A tryptophan on a short helix marks one edge of a site on a bacterial arylsulfatase, a site formed mostly by loops and rich in greasy side chains. We began with a helical minibinder of 70 residues aimed at it. Every structure and every verdict on binding here came from computation, not experiment.

The target: MAVLKIISETGMFHSACCCTYSEPSTESWYGFLPAVHRRPVSKGKVDFADRSDKINHYITFEVNEGRLKKAVKATVAEYAEKDYILMVSDCVSFSADLARRCRLKVPRVNMTPYGFIEVLSWWNDYIKYE

The starting binder: AIRILLEQLRIAIPFLRSSPPPDPRIRRIMSRSLRRQIRILIRRNPGDRRELNELLREVEEVMERRARAA

Predicted structure:
């Protein structure tokens, strides 16, 4: 059993994911950022920074641990090669692709970080939503 | 709740005008994504329709200005 947490950050346009595993007990953060800070179009980079102190809004799901590990590996590999394009291939599309690989129902339209969590809450069974 | 979502939209829209400007084709794709998202939100949040339509007009105005400049 693993937990996927998807967040929207306080006061900014950013979404990130926290994966909590039990075998072994670990917690890892993943997100996608422009390589040049605050640029809407730039080379992208996968980010691993802990974002727990910036959570404004979040949702959590129970996910099969093996599936989550595979989803993370595939999504990180895919986004390591991508440009960052706001509203097209950005922090939210990263979170959405990860969620989709975990068999969650995700919108086809690339939302804002907050809006993405809202749609997830409408379409999926979750552990917690705040 | 809807207030934070609107704030994030208001952060995103000005980037269509960013400097250096994005490729015109990329800008059109970004604009389409924003407009589609706003239309979904209008259907789900009829009480906020006026403010959401204002945001939709802002996206359209930015695109019109850049088309004229080209």
């Amino acid at each position: 059993m693993a937990v996927l947490k998807i967040i929207s950050e306080t006061g900014m346009f950013h979404s990130a994911c926290c994966c909590t595993y039990s075998e072994p007990s670990t917690e890892s953060w993943y997100g996608f950022l422009p390589a040049v800070h605050r640029r809407p179009v730039s080379k992208g980079k996968v980010d691993f920074a802990d974002r727990s102190d910036k959570i404004n809004h979040y949702i959590t799901f129970e996910v099969n641990e093996g599936r989550l590990k595979k989803a993370v590996k595939a999504t990180v590999a895919e986004y390591a090669e991508k440009d960052y394009i706001l509203m097209v291939s950005d922090c939210v599309s990263f979170s959405a692709d990860l969620a989709r690989r975990c068999r969650l129902k995700v919108p086809r339209v690339n939302m804002t970080p907050y809006g993405f969590i809202e749609v997830l809450s409408w379409w999926n069974d979750y552990i917690k939503y705040e | 709740a809807i207030r934070i979502l609107l704030e994030q939209l208001r952060i995103a829209i000005p980037f269509l005008r960013s400097s250096p400007p994005p490729d015109p084709r990329i800008r059109r794709i970004m604009s389409r994504s924003l407009r589609r998202q706003i239309r979904i939100l209008i259907r789900r949040n009829p009480g906020d329709r006026r403010e959401l339509n204002e945001l939709l007009r802002e996206v359209e105005e930015v695109m019109e200005r850049r088309a004229r400049a080209a």

## Trial 1: I29->E

We started on the binder's second helix, where I29 rested against target V88. With I29->E, the modelled interaction got stronger, and this became the working design. The glutamate only grazed V88, while binder I26 met target V41. Perhaps this position lay near enough to solvent to suit a charge.

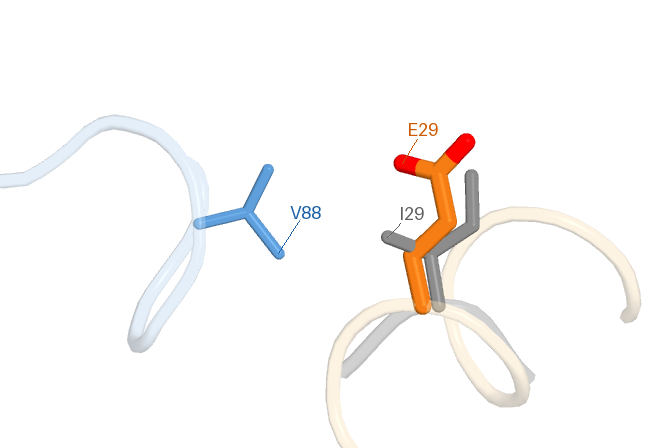
I29->E beside target V88, with the old side chain gray, the new one orange and target residues blue. Each close-up shows one of several predicted models, with close polar atoms joined by dashes; a bond that most other predictions lack is treated as absent in the text.

## Trial 2: L34->Q

On the same helix, L34 lay against target M87. The substitution L34->Q was predicted to weaken binding severely and was dropped. The model could no longer place the binder reliably, suggesting that the methionine needed a nonpolar partner here.

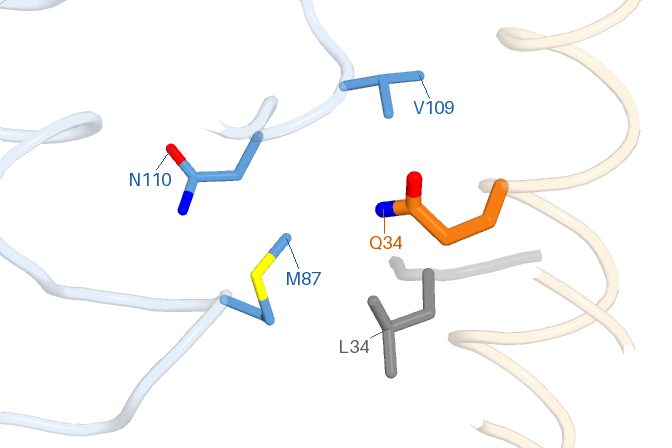
L34->Q laid onto the earlier pose, with target M87, V109 and N110.

## Trial 3: I4->P

Near the start of the first helix, I4 touched target Y114. I4->P was predicted to stabilize the complex, so it stayed. Proline retained the tyrosine contact, and binder P22 reached target V41. A helix's first turn accommodates proline well, and its ring may have offered Y114 a rigid surface.

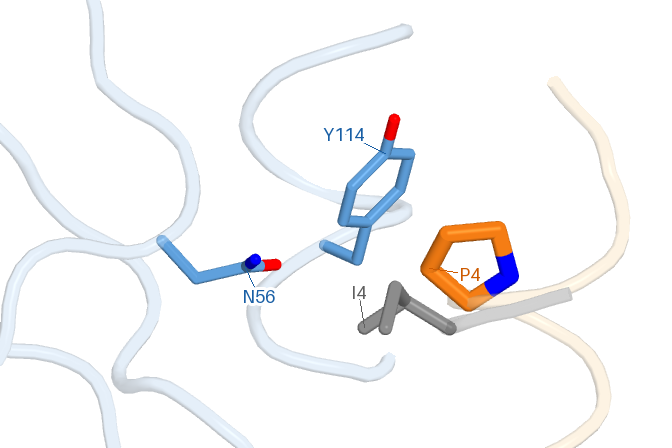
I4->P with target N56 and Y114.

## Trial 4: A1->L and Q8->M

Binder A1 just brushed target Y114, while Q8 hydrogen-bonded to target S8, T112 and the backbone of M12 and Y114. With A1->L and Q8->M, the design was less likely to bind, by the model, and we kept neither. Leucine reached target Y114 and E118, and methionine lay against target F13, L86 and M87. Losing the glutamine's hydrogen bonds plausibly hurt, though neither substitution was tested alone.

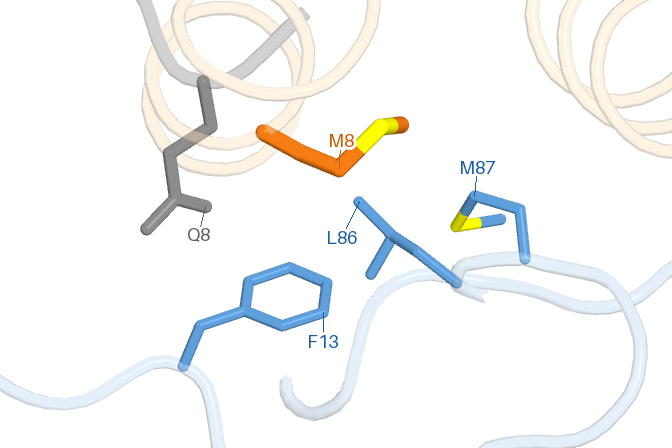
Q8->M with target F13, L86 and M87, the old binder laid onto the new pose.

## Trial 5: P22->I

In the loop between the binder's helices, P22 touched target V41. P22->I was expected to give a stronger binder and joined the working design. Isoleucine had the same partner, so the contacts left the gain unexplained, though its branched side chain may have fitted the valine better.

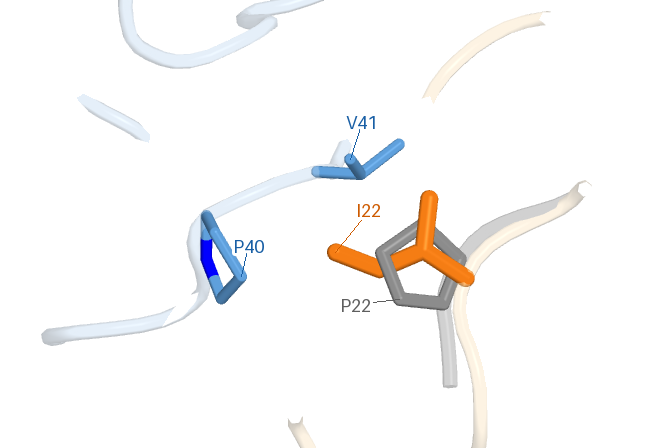
P22->I with target P40 and V41.

## Trial 6: Q37->S

On the second helix, Q37 touched target M111 and hydrogen-bonded to the backbone of target N110 and T112. Q37->S was predicted to strengthen binding, and we carried it forward. Serine gave up those bonds but stayed against M111, which binder I40 now reached too. A smaller residue may have let the helix settle against this loop.

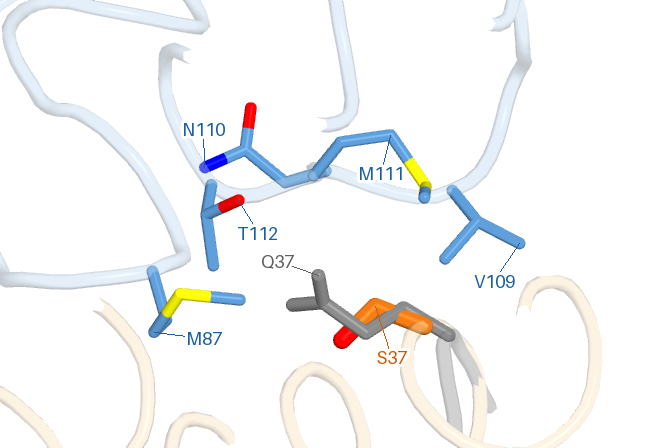
Q37->S with target M87, V109, N110, M111 and T112.

## Trial 7: Q8->F and S18->M

Binder Q8 still held its hydrogen bonds, and S18, farther along the first helix, skimmed target P40. Together, Q8->F and S18->M were predicted to destabilize the complex greatly, and both were discarded. No dependable pose emerged. A bulky ring without hydrogen-bonding groups at position 8 was a likely cause, but the methionine could not be excluded.

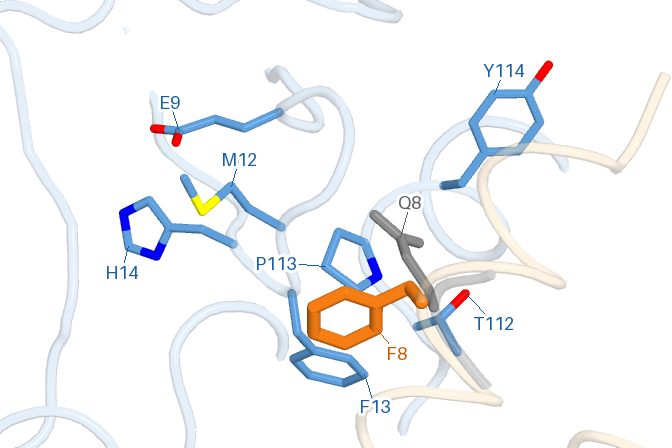
Q8->F laid onto the earlier pose, with target residues including M12, F13, T112 and Y114.

## Trial 8: R36->V

R36, on the second helix, leaned on target V109. With R36->V, the modelled interaction got weaker, so arginine remained. Valine still touched V109, but binder I40 lost target V109 and M111, and Q8 lost its bond to target T112. A short residue branched close to the backbone may have suited this helix poorly.

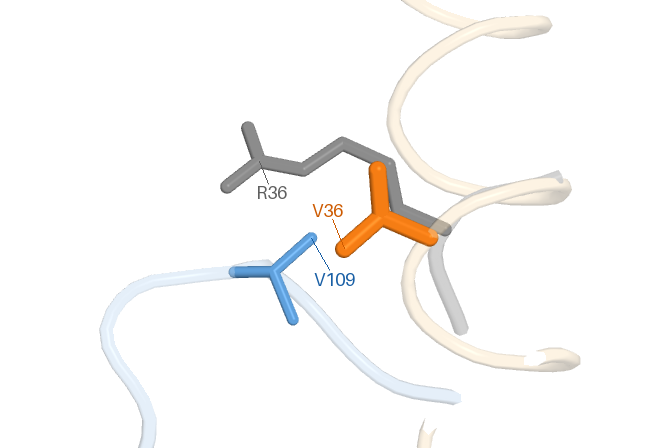
R36->V beside target V109.

## Trial 9: L41->F

Farther along that helix, L41 contacted target M111. L41->F made the design more likely to bind, by the model, and was adopted. The ring reached target G115, E118 and W122, and binder I40 also met W122. It probably filled the space that glycine left open beside the tryptophan.

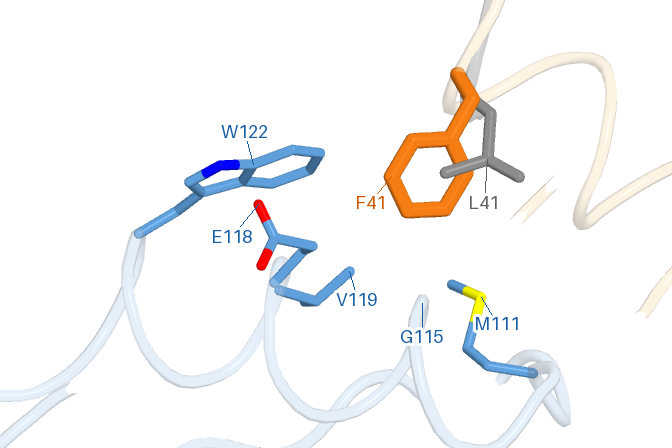
L41->F with target M111, G115, E118, V119 and W122.

## Trial 10: F15->I and R44->Q

On the first helix, F15 covered target P40 and L86; on the second, R44 touched target W122. F15->I with R44->Q left predicted binding about the same, and the working design stood. Isoleucine met target R38 and P40, binder L16 took up P40 and L86, and glutamine kept W122. Binder Q8 and A12 lost target F13, so gains and losses may have cancelled.

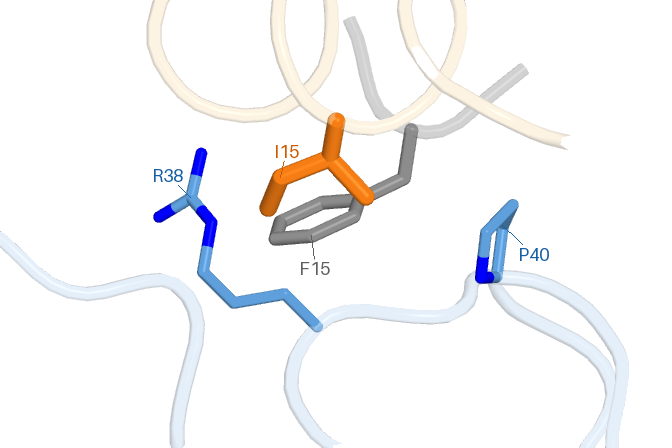
F15->I with target R38 and P40, the old binder laid onto the new pose.

## Trial 11: A12->V

In the first helix, A12 faced target F13. A12->V made little difference to the modelled interaction and was not kept. Valine added target L86, but binder Q8 lost its hydrogen bond to target T112, possibly offsetting the extra packing.

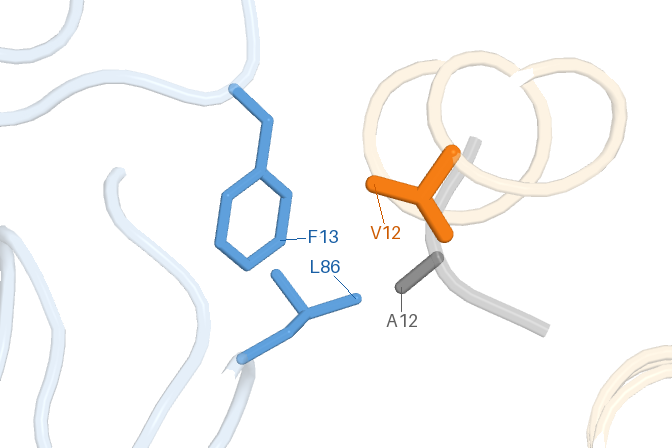
A12->V with target F13 and L86.

## Trial 12: R44->K

We returned to binder R44, against target W122. With R44->K, expected binding was essentially unchanged, and we retained arginine. Lysine made the same contact, as might be expected of another long, positively charged side chain.

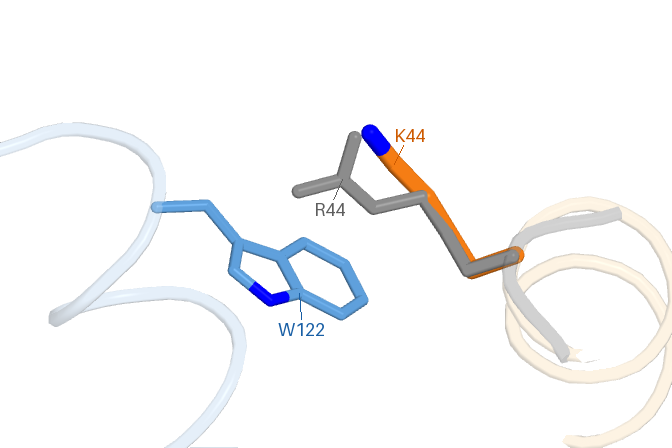
R44->K beside target W122.

## Trial 13: E29->L and S33->W

On the second helix, E29 grazed target V88, and S33 hydrogen-bonded to the backbone of target M87. E29->L with S33->W was expected to give a weaker binder, and the pair was set aside. Leucine touched V88, and tryptophan spread over target M87, V88, V109 and N110. Yet the serine's bond vanished, as did that from binder Q8 to target T112. Added bulk may have disturbed the fit, though either substitution could have been responsible.

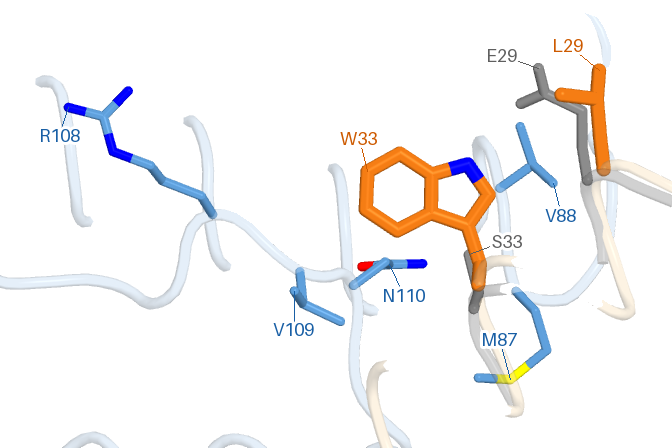
S33->W and E29->L with target M87, V88, R108, V109 and N110.

## Trial 14: Q8->E

Besides its hydrogen bonds, binder Q8 lay against target F13, T112, P113 and Y114. Q8->E was predicted neither to strengthen nor to weaken binding appreciably, so glutamine stayed. Glutamate preserved that packing and the bonds to T112 and the Y114 backbone, losing those to target S8 and M12. Its similar shape and ability to accept hydrogen bonds apparently sufficed.

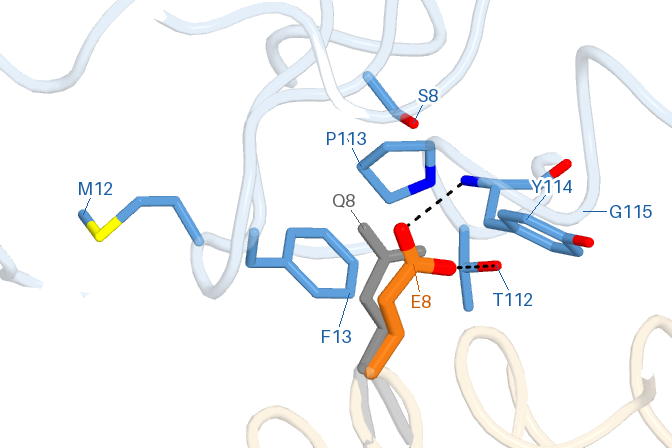
Q8->E with target residues including S8, M12, F13, T112 and Y114.

## Trial 15: R36->L and R44->T

Binder R36 and R44 touched target V109 and W122, respectively. After R36->L and R44->T, the design was about as likely to bind, by the model, and neither was retained. Both new residues kept their partners. Neither positive charge seemed essential, and leucine, longer and more helix-friendly than valine, appeared acceptable at position 36.

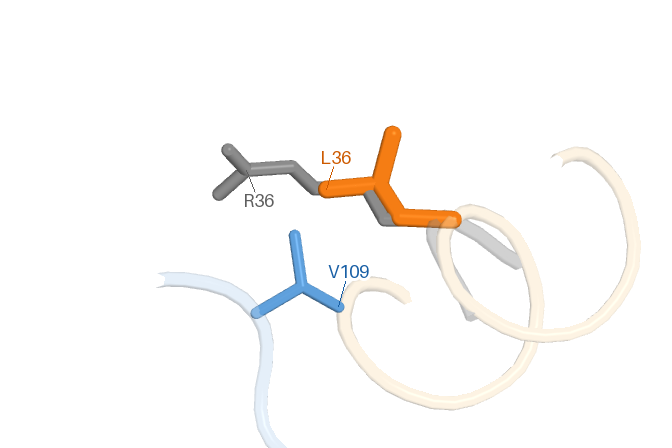
R36->L beside target V109.

## Trial 16: Q8->E and F15->I

Binder Q8 was bonded into the target loops around M12 and T112, and F15 covered target P40 and L86. Combining Q8->E and F15->I was predicted to stabilize the complex, and both entered the working design. Glutamate bonded to T112 and the backbone of target Y114. Isoleucine met target R38 and P40, binder L16 gained P40 and L86, and binder I11 reached target G11. Neither substitution had helped in its earlier trial, so the benefit may have depended on the pairing.

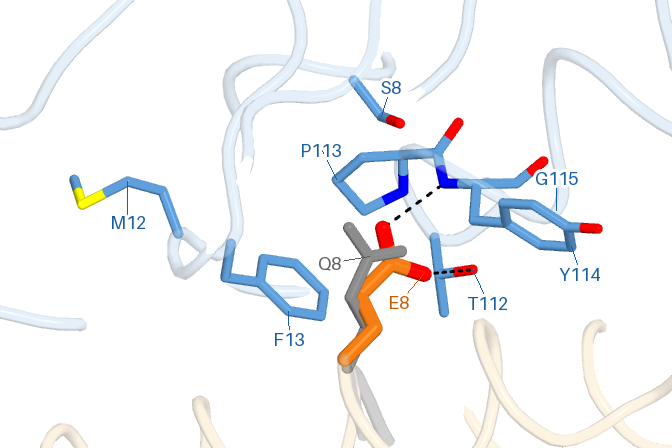
Q8->E with target residues including F13, T112, P113 and Y114.

## Trial 17: L34->K

Binder L34 still lay against target M87. With L34->K, the modelled interaction got much weaker, and leucine stayed. Lysine touched M87, but binder S33 lost its packing there. As with glutamine, the likely cost was a polar group in a greasy spot.

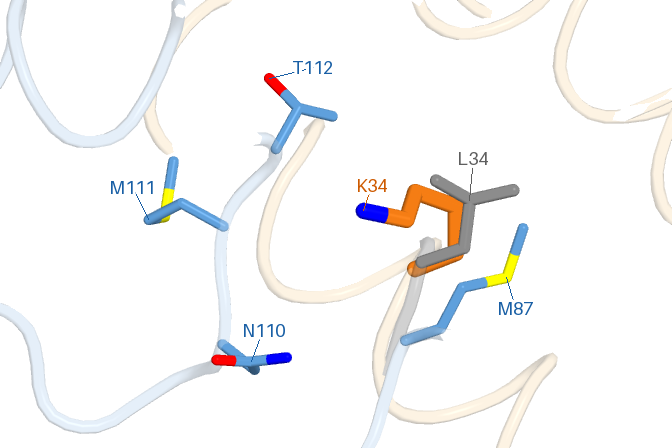
L34->K with target M87, N110, M111 and T112.

## What the target wants

The best design came from trial 16 and carried I4->P, Q8->E, F15->I, P22->I, I29->E, Q37->S and L41->F. It had a confidently modelled interface and was expected to be a far stronger binder than the start.

Its sequence: AIRPLLEELRIAIPILRSSPPIDPRIRREMSRSLRRSIRIFIRRNPGDRRELNELLREVEEVMERRARAA

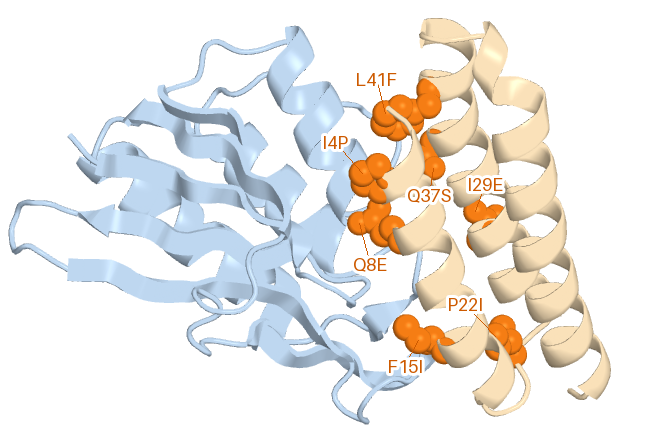
The final complex, target pale blue and binder pale orange, with side chains that differ from the start as orange spheres.

The predictions favored a largely nonpolar interface with a few hydrogen bonds. On the binder's second helix, they favored leucine at 34 against target M87, phenylalanine at 41 beside target G115 and W122, a small serine at 37 near target M111, and glutamate over isoleucine at 29. On the first helix, they favored proline at 4 against target Y114, and glutamine or glutamate at 8 bonded to target T112 and Y114, with glutamate best when paired with isoleucine at 15. In the loop, isoleucine at 22 suited target V41, while position 44 appeared tolerant.

Above all, the predictions argued against polar or charged residues at binder position 34, and more mildly against valine at 36. Nonpolar residues at 8 and tryptophan at 33 also looked worth avoiding, though those were only tested alongside other substitutions.